# Designing a minibinder for nitrogen regulatory protein P-II

Target, nitrogen regulatory protein P-II: MGNQMKIVMAIIKPFKLDEVREALTGVGIQGLTVTEVKGYGRQKGHTEIYRGTEYAVSFLPKLKIEIAVPSDVVDKAVEAIASAAKTGQIGDGKIFVYSIEQAVRIRTGETNTEAL

Starting binder: GNSKFRVPLSPATRFLTAVDAILYKHGAESEEVIRKASGYLATHSEREALEKLRDEYRRLASESENNARALAAIEEAIELYDKGELEKYEYGNQ

Here is the predicted structure of the unmutated complex.
């Protein structure tokens, strides 16, 4: 029975949120969580960062999106998120997929795929 | 529907998101501009951060076409901010 369920986690530019939500709805995924996160970008070798500006903080606002899906939905979910979130620029983010060992719906006690 | 349900975001994230969307509209690479804006917000208001970006990119605009596009985006962001219309970009391009 193995890994029948996955978390698909995406770090995206915040202004892509609505487009990503719409793309996921289009492949039948409606439930997601959104977390505001800060990303540390690549700064080494960039002279503007070293020009004596008073901003010492170089973290970037990003959104973390997480969805729990059956494993056979993962490829569609990844494609939907990637296509919707893409700008072609540095900072478009990343998608990670990890296995769920157990899911439980708190209200009903349904487990695993029945809880999704 | 015509209106979308909006996820509540912090004021700083909404501001930086709007600036990022305008940079994208202008075809400007945004990561460095947004990193600088985020740093300026640690000690400055939103309007002051935009002014610092504008002054910096005025000096940089002749060095590349990307920097010129970034300056144009920053100037538009200032106009929108002053009109109270920057918030229209907080959740994506329209």
């Amino acid at each position: 029975m193995g890994n029948q369920m996955k978390i698909v986690m995406a770090i995206i530019k915040p202004f892509k949120l609505d487009e990503v939500r719409e793309a996921l709805t289009g492949v039948g995924i409606q439930g997601l969580t959104v977390t505001e996160v800060k990303g540390y970008g690549r700064q080494k070798g960039h002279t503007e960062i070293y020009r004596g500006t008073e901003y010492a903080v170089s973290f970037l606002p990003k959104l973390k999106i997480e969805i729990a899906v059956p494993s056979d939905v993962v490829d569609k979910a990844v494609e939907a998120i990637a296509s919707a979130a893409k700008t072609g620029q540095i900072g478009d983010g990343k998608i990670f997929v990890y296995s769920i060992e157990q899911a439980v719906r708190i209200r009903t006690g349904e487990t695993n795929t029945e809880a999704l | 529907g015509n209106s979308k349900f909006r996820v509540p975001l912090s004021p700083a994230t909404r501001f930086l998101t709007a600036v990022d969307a305008i940079l994208y509209k202008h075809g400007a690479e945004s990561e460095e501009v947004i990193r600088k804006a985020s740093g300026y917000l640690a000690t400055h208001s939103e309007r002051e951060a935009l002014e610092k970006l504008r002054d910096e990119y005025r000096r940089l605009a002749s060095e590349s076409e990307n920097n010129a596009r970034a300056l144009a985006a920053i100037e538009e962001a200032i106009e929108l901010y002053d009109k109270g219309e920057l918030e229209k970009y907080e959740y994506g391009n329209q």

All structures and binding outcomes here are computed predictions rather than measurements.

## Helix 4 and the loops facing target Glu36 and Gln89

Q: Binder Glu65, in helix 4, has no steady contact with the target. Going by the predictions, should E65P be avoided?

A: Not necessarily; it is predicted to be neutral. Pro65 makes no steady contact either. Proline can disrupt a helix, but any such cost goes unseen at this interface. The starting design remains the template, the best design so far, on which each candidate is built.

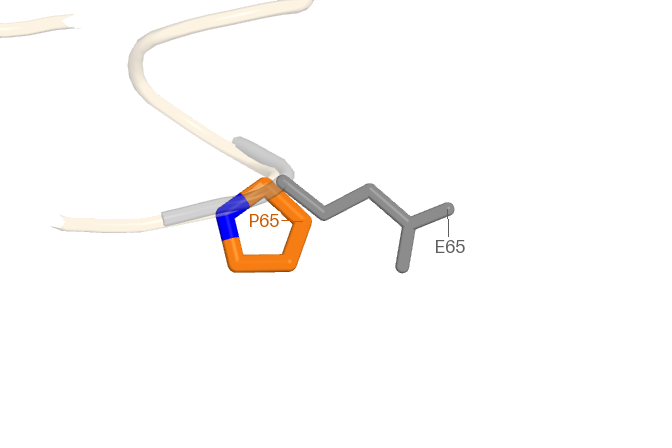
E65P, with no target residue near enough to draw; close-ups show the old side chain in gray, the new one in orange and target residues in blue. In every panel, a dashed line is a polar contact in that particular model; the text goes by what most predictions agree on, which may be fewer bonds.

Q: Binder loop residue Ser10 hydrogen-bonds to target Glu36 through its backbone and side chain, while Glu29 grazes target Gln89. Do the predictions suggest I'd regret ordering S10T+E29A?

A: Not really; predicted binding is about the same, and the template stays. Thr10 retains a hydroxyl and the bonds to Glu36, while Ala29 still brushes Gln89. Binder Gly92 adds a backbone hydrogen bond with target Phe15, to no evident benefit.

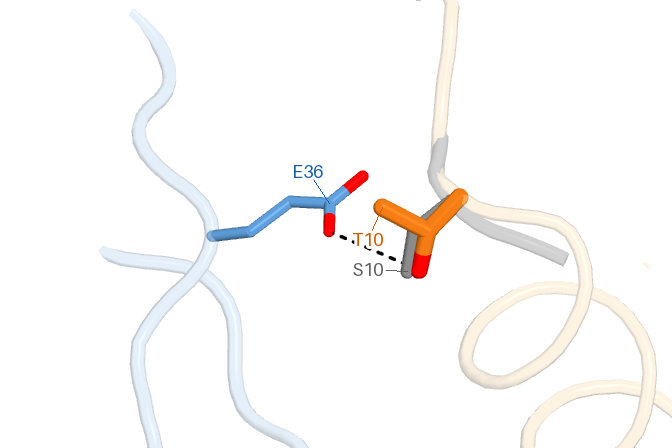
S10T beside target Glu36.

## Helices 1 and 2 and their neighbouring loops

Q: In binder helix 1, Asp20 forms a salt bridge with target Lys13 and packs on Phe15. In helix 2, Glu31 lies against target Leu60 and Ile90. Would dropping D20R+E31D mean missing a better predicted binder?

A: No, drop it; predicted binding declines sharply. The candidate cannot be placed reliably on the target, so its contacts are unknown. Arginine would bring positive charge toward Lys13, and aspartate has less reach than glutamate, but the blame cannot be divided.

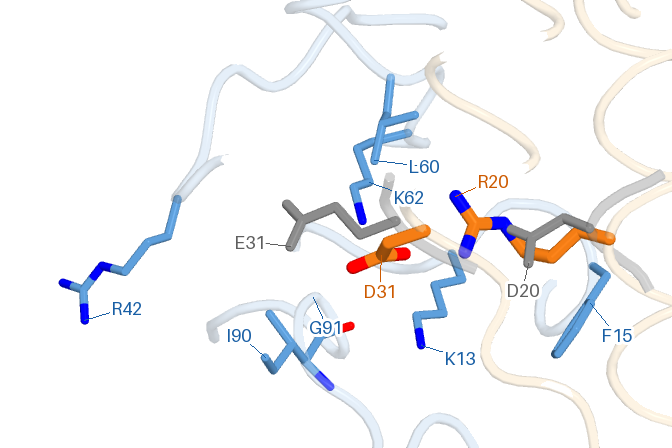
D20R+E31D with target residues including Lys13, Phe15, Leu60 and Ile90.

Q: Binder Glu29 sits in a loop, just skimming target Gln89. How would you characterise the predicted effect of E29D?

A: Neutral: modelled binding is essentially unaltered, so the template stands. Asp29 makes the same glancing contact, and binder Glu31 no longer rests on target Ile90. Neither the length of this acid nor that packing seems to matter much.

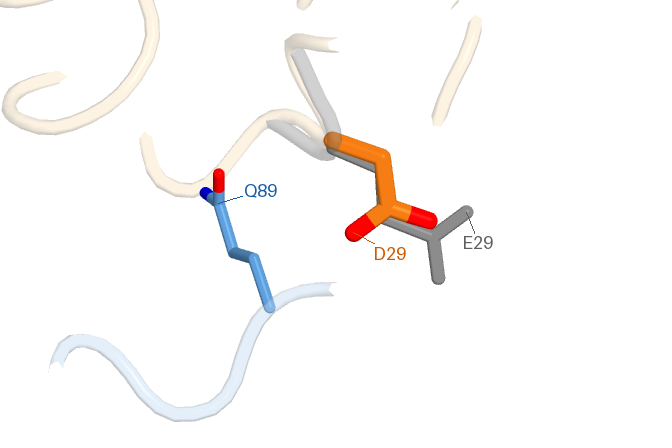
E29D beside target Gln89.

Q: Binder Leu9, in the loop before helix 1, packs against target Glu36. Following L9M, how does predicted binding compare with the template's?

A: The candidate is predicted to bind better and becomes the template. Met9 also packs against Glu36, so the contacts do not explain the gain. Its flexible, unbranched side chain may simply fit the surface more easily.

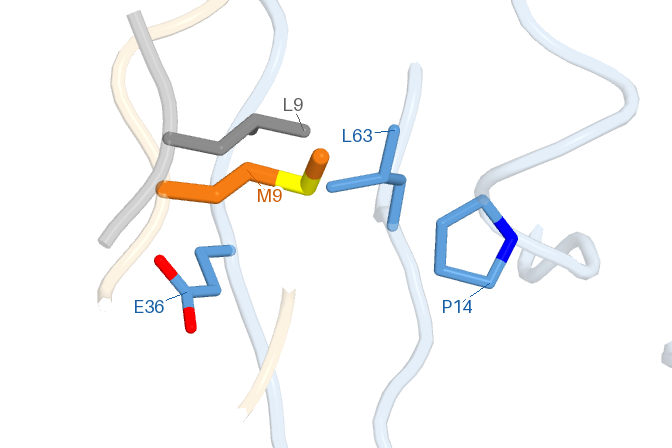
L9M with target Pro14, Glu36 and Leu63.

Q: The backbone of binder loop residue Ala28 hydrogen-bonds to target Gln89. Does A28G improve the modelled fit?

A: No, predicted binding worsens, and Ala28 stays. Gly28 loses the bond and only brushes Gln89. Glycine offers the same backbone groups but far more freedom, which probably lets the loop drift out of position.

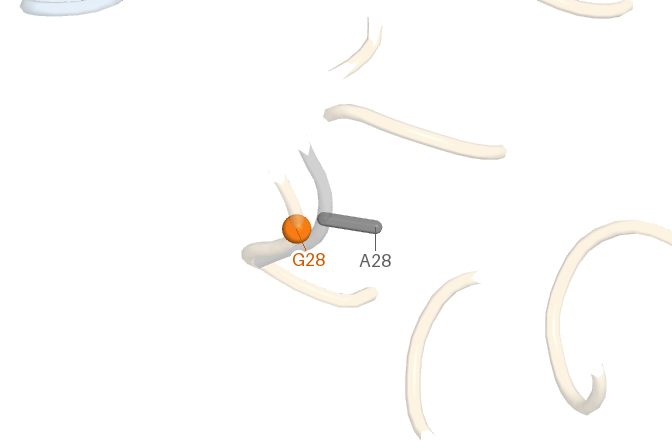
A28G, with no target residue near enough to draw.

## Around target Pro14, Phe15 and Pro61

Q: Binder Thr13, in helix 1, hydrogen-bonds to target Glu36 and Lys38 and packs on Glu36 and Pro61. Glu90, in helix 5, has no steady target contact. Do the predictions argue for avoiding T13H+E90A?

A: No, the pair greatly boosts predicted binding, and both substitutions enter the template. The pose shifts. His13 keeps the packing on Glu36 and Pro61 but now hydrogen-bonds to the backbone of target Val37, while Ala90 lightly touches target Pro14 and Phe15. Binder Met9, Leu16 and Ile34 pick up packing on target Pro14, Phe59 and Pro61, respectively. This broader nonpolar contact may explain the gain, though neither substitution can be credited alone.

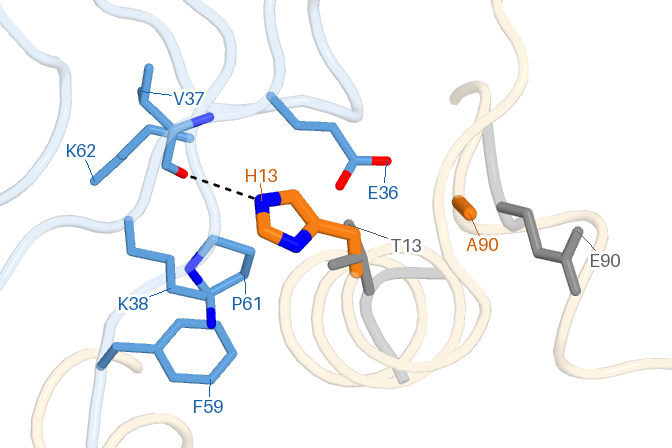
T13H+E90A, with target residues including Glu36, Val37, Lys38 and Pro61.

Q: Binder Met9 now rests on target Pro14. On predicted binding, would I regret ordering the reversal M9L?

A: Probably; predicted binding gets much worse, so Met9 stays. Leu9 packs on target Glu36 instead of Pro14. Methionine's longer reach likely lets it meet the nonpolar proline ring, and it is now favoured in two different templates.

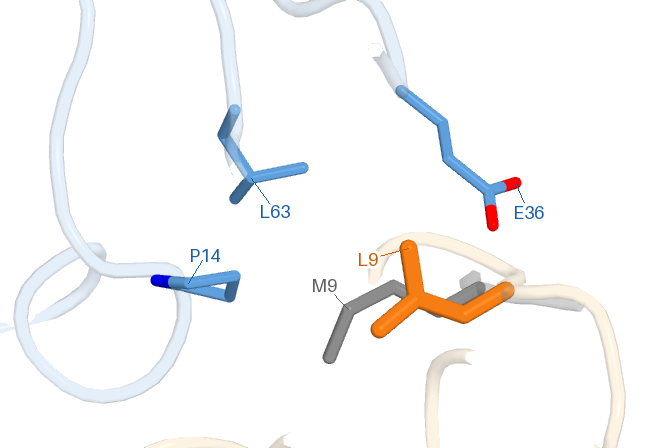
M9L with target Pro14, Glu36 and Leu63.

Q: Binder Asp20 pairs with the charge of target Lys13 and leans on Phe15. If I drop D20L, am I missing a better predicted binder?

A: No, leave it out; predicted binding falls steeply. Leu20 packs on both residues but cannot form the salt bridge. Binder Ser30 also loses its hydrogen bond to Lys13, and Ile34 leaves target Pro61. A new backbone hydrogen bond from binder Phe5 to target Asp18 does not compensate. Lys13 seems to need an acidic partner, which would also fit the outcome of the Arg20 candidate.

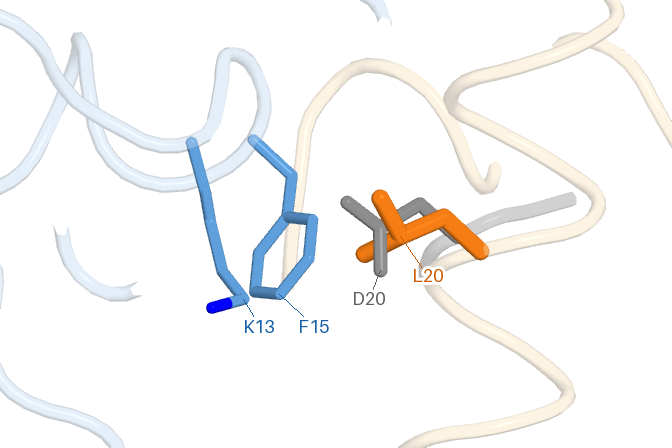
D20L with target Lys13 and Phe15.

Q: Binder His13 packs on target Glu36 and Pro61 and bonds to the Val37 backbone. What is the predicted effect of H13R?

A: Strongly unfavourable: modelled binding suffers badly, and His13 stays. Arg13 keeps that packing but loses the Val37 bond and presses against the like-charged target Lys38. The pose shifts, parting binder Ser10 from Glu36 and Leu16 from target Phe59, although binder Gly92 gains a backbone bond with target Phe15. Charge repulsion and extra length are plausible causes.

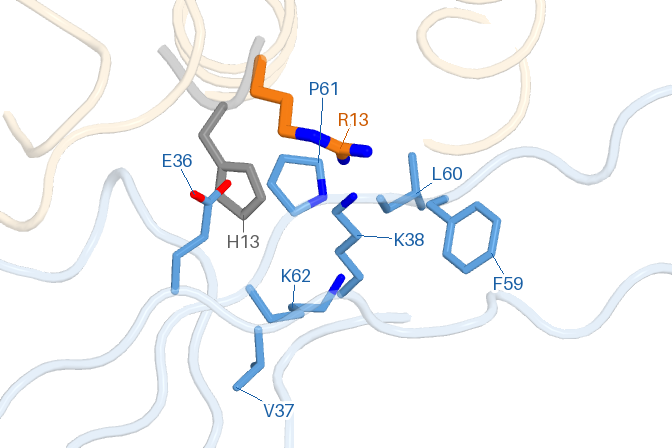
H13R with target residues including Glu36, Val37, Lys38 and Pro61.

Q: Binder Thr17, in helix 1, lies against target Pro14 and Phe15. How does T17A compare with the template in predicted binding?

A: It is predicted to bind better and takes over as the template. Ala17 touches only Pro14, yet contacts appear elsewhere: binder Arg6 forms a salt bridge with target Asp18, Met9 reaches target Leu63, and Tyr91 packs on target Leu17. The smaller side chain may let the surfaces settle together, and alanine also suits a helix better than threonine does.

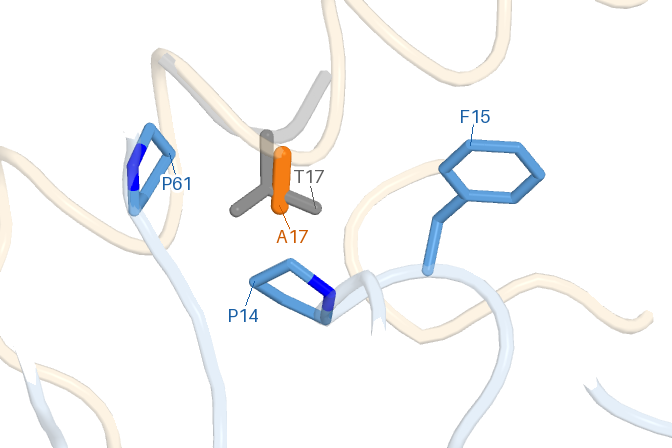
T17A with target Pro14, Phe15 and Pro61.

## The N-terminal loop and helix 1

Q: Binder Ser3, in the N-terminal loop, has no lasting target contact. Does S3F improve predicted complementarity?

A: No, predicted binding is about unchanged, as is the template. Phe3 finds no steady partner either. An aromatic ring presumably adds little without a surface to lie on.

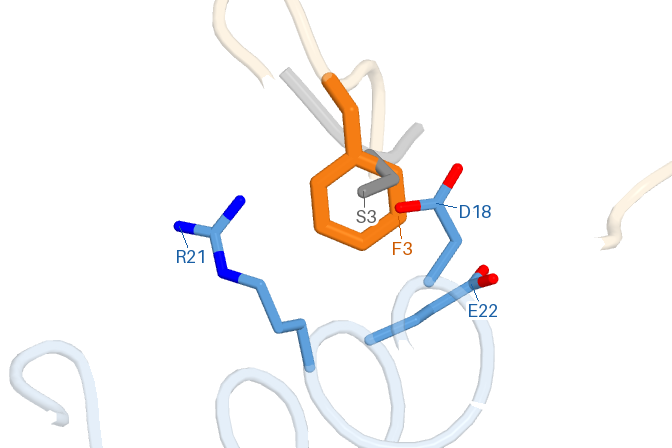
S3F with target Asp18, Arg21 and Glu22.

Q: Binder Ala17 packs on target Pro14, and Glu29 grazes target Gln89. Judging by the predictions, should A17T+E29P be avoided?

A: Yes, predicted binding drops, and the template is retained. Pro29 still just skims Gln89. Thr17 regains target Phe15, but the contacts that binder Arg6, Met9 and Tyr91 gained with Ala17 disappear. This mirrors T17A and points toward position 17, although proline may contribute.

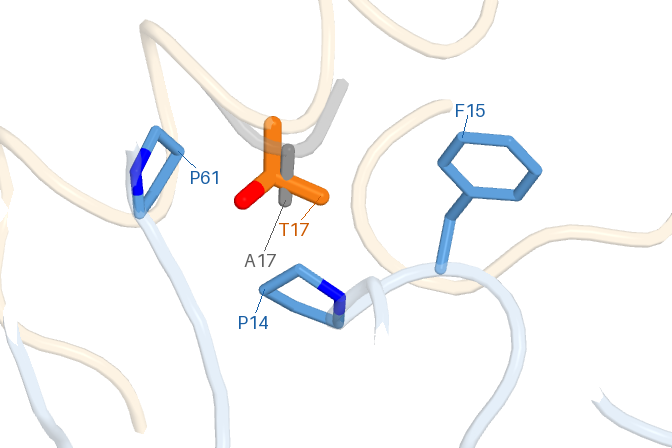
A17T with target Pro14, Phe15 and Pro61.

## Target Phe59 and the surrounding rim

Q: Binder Ser38, in helix 2, packs on target Phe59 and hydrogen-bonds to its backbone. Is S38A an order I'd regret, as far as predictions go?

A: Probably; predicted binding weakens, so Ser38 stays. Ala38 has no hydroxyl for the bond and packs on target Val57 instead. Binder Leu16 loses Phe59, and Arg6 loses its salt bridge. Fresh packing of binder His13 on target Lys38 and Tyr24 on target Lys16 does not make up for this. The hydroxyl likely helps anchor the target loop.

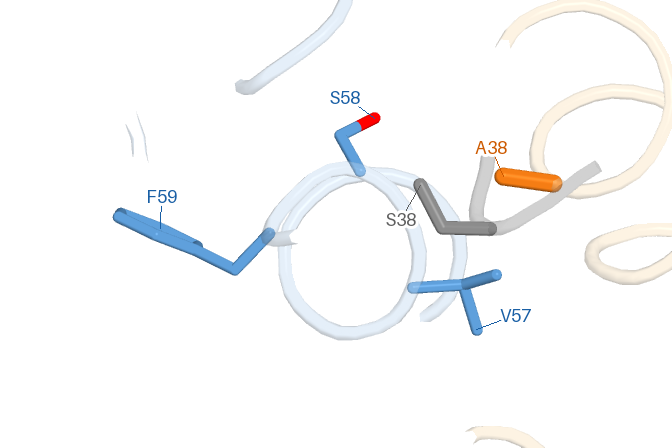
S38A with target Val57, Ser58 and Phe59.

Q: Binder Ser10 holds target Glu36 through hydrogen bonds. Would cutting S10F cost me a better predicted binder?

A: No, cut it; predicted binding declines. Phe10 gives up those bonds to pack on target Lys38, Phe59, Leu60 and Pro61. Other contacts form too, including binder His13 on target Pro14, but Met9 leaves Pro14 and Leu63, and the Arg6 salt bridge breaks. Since threonine was tolerated, this position seems to suit a small hydroxyl-bearing side chain.

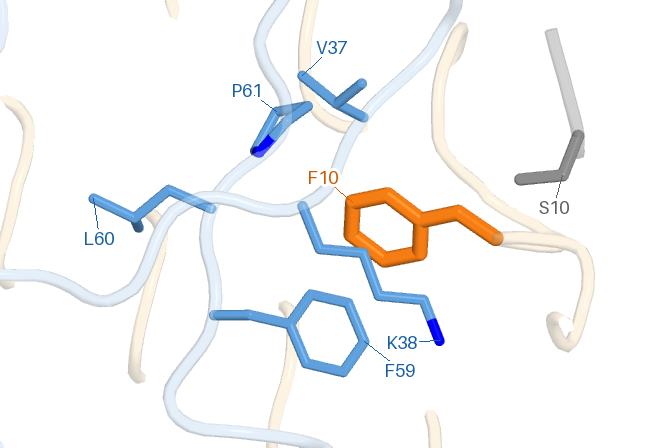
S10F with target residues including Lys38, Phe59, Leu60 and Pro61, with the old binder laid onto the new pose.

Q: Binder Ala21, in helix 1, sits against target Phe15. How would you describe the computed effect of A21R?

A: Neutral: predicted binding hardly changes, and Ala21 stays. Arg21 still packs on Phe15, probably through its hydrocarbon stem. Binder Tyr91 loses its contacts with target Leu17 and Asp18, while Gly92 switches its backbone bond from Phe15 to Asp18. The binder's tail appears able to rearrange at little cost.

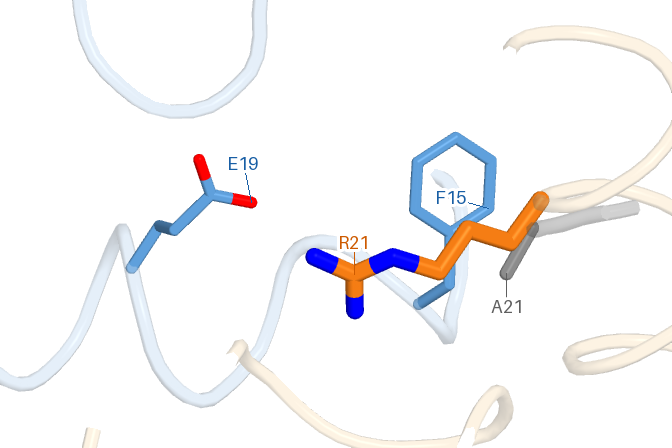
A21R with target Phe15 and Glu19.

Q: Binder loop residue Asn2 has no steady target contact, while Ser38 bonds to and packs on target Phe59. How does predicted binding after N2H+S38H compare with the template's?

A: It is predicted to be weaker, so neither substitution is kept. His2 finds no partner, and His38 loses the bond, only brushing target Ser58 and Phe59. Binder Ser10 and His13 let go of target Glu36, though His13 gains target Lys38 and binder Tyr24 engages target Lys16. Given S38A, losing the serine is the likelier cause, but this pair does not isolate it.

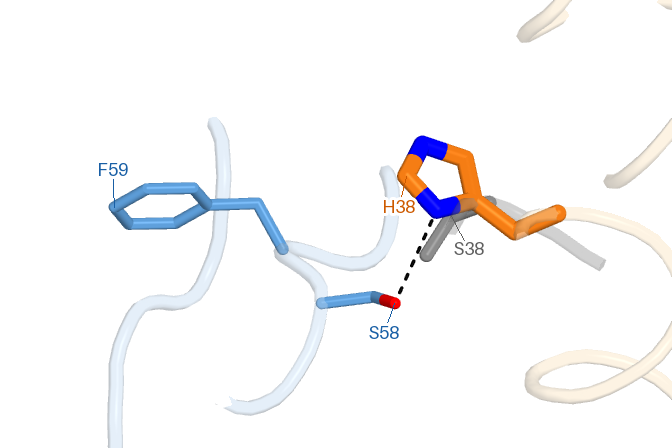
S38H with target Ser58 and Phe59.

## The binder's ends at target Leu17 and Asp18

Q: Binder Arg6 forms a salt bridge with target Asp18. Tyr91 packs on target Leu17 and shares a backbone hydrogen bond with Asp18. Does R6K+Y91L improve the predicted fit?

A: No, predicted binding stays about level, and the template is kept. Lys6 has no steady contact, while Leu91 preserves the packing and the backbone bond, neither of which requires an aromatic ring. Binder Met9 leaves target Pro14, but His13 gains target Lys38 and Phe59, and Tyr24 gains target Lys16. The salt bridge may be dispensable, or these gains may mask its loss.

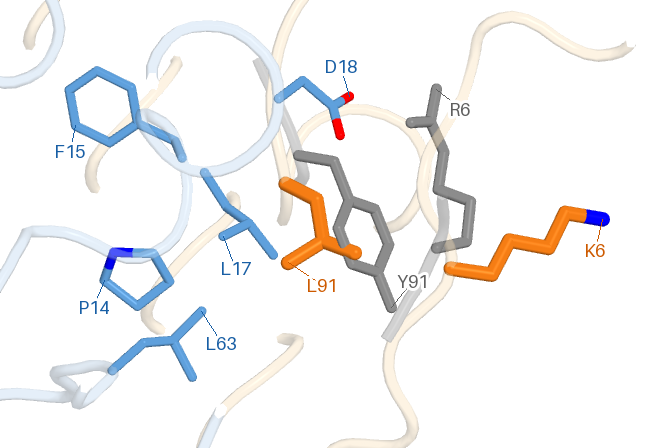
R6K+Y91L with target residues including Leu17 and Asp18.

## What the target wants from a binder

The best design carries L9M+T13H+T17A+E90A. Its modelled interface is confident, and it is predicted to bind far better than the starting design.

Final binder: GNSKFRVPMSPAHRFLAAVDAILYKHGAESEEVIRKASGYLATHSEREALEKLRDEYRRLASESENNARALAAIEEAIELYDKGELEKYAYGNQ

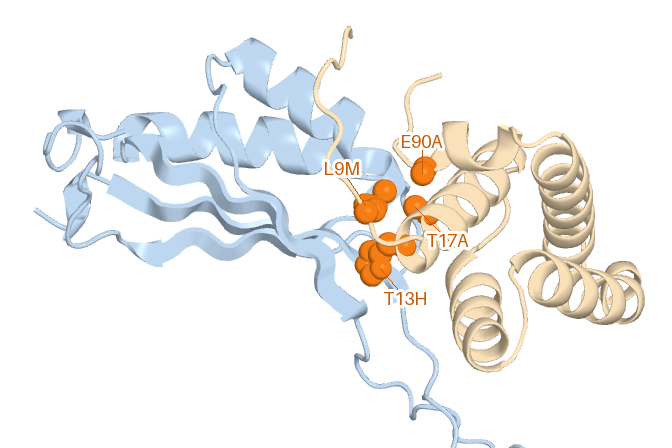
The whole final complex, with the target in pale blue, the binder in pale orange and side chains that differ from the start as orange spheres.

The predictions favour a close nonpolar fit around target Pro14, Phe15, Phe59, Leu60 and Pro61. On the binder, that means flexible methionine at position 9 and small alanine at 17. Leu16, Tyr24 and Ile34 also pack here, though they were never varied. Histidine at 13, introduced together with Ala90, combines packing with hydrogen bonds to the target backbone.

They also favour well-placed polar anchors: binder Asp20 opposite target Lys13, serine or threonine at 10 for target Glu36, and Ser38 for the target Phe59 backbone. Binder Ala28 bonds to target Gln89, and the untested Ser30 links Gln89 and Lys13.

The predictions argue against removing the acid at binder position 20 or the hydroxyl at 38, and against leucine at 9, a bulky ring at 10, arginine at 13, threonine at 17 and glycine at 28. Substitutions at 3, 21, 29 and 65, and at 6 and 91 together, can leave predicted binding much as it is, but none shows a gain.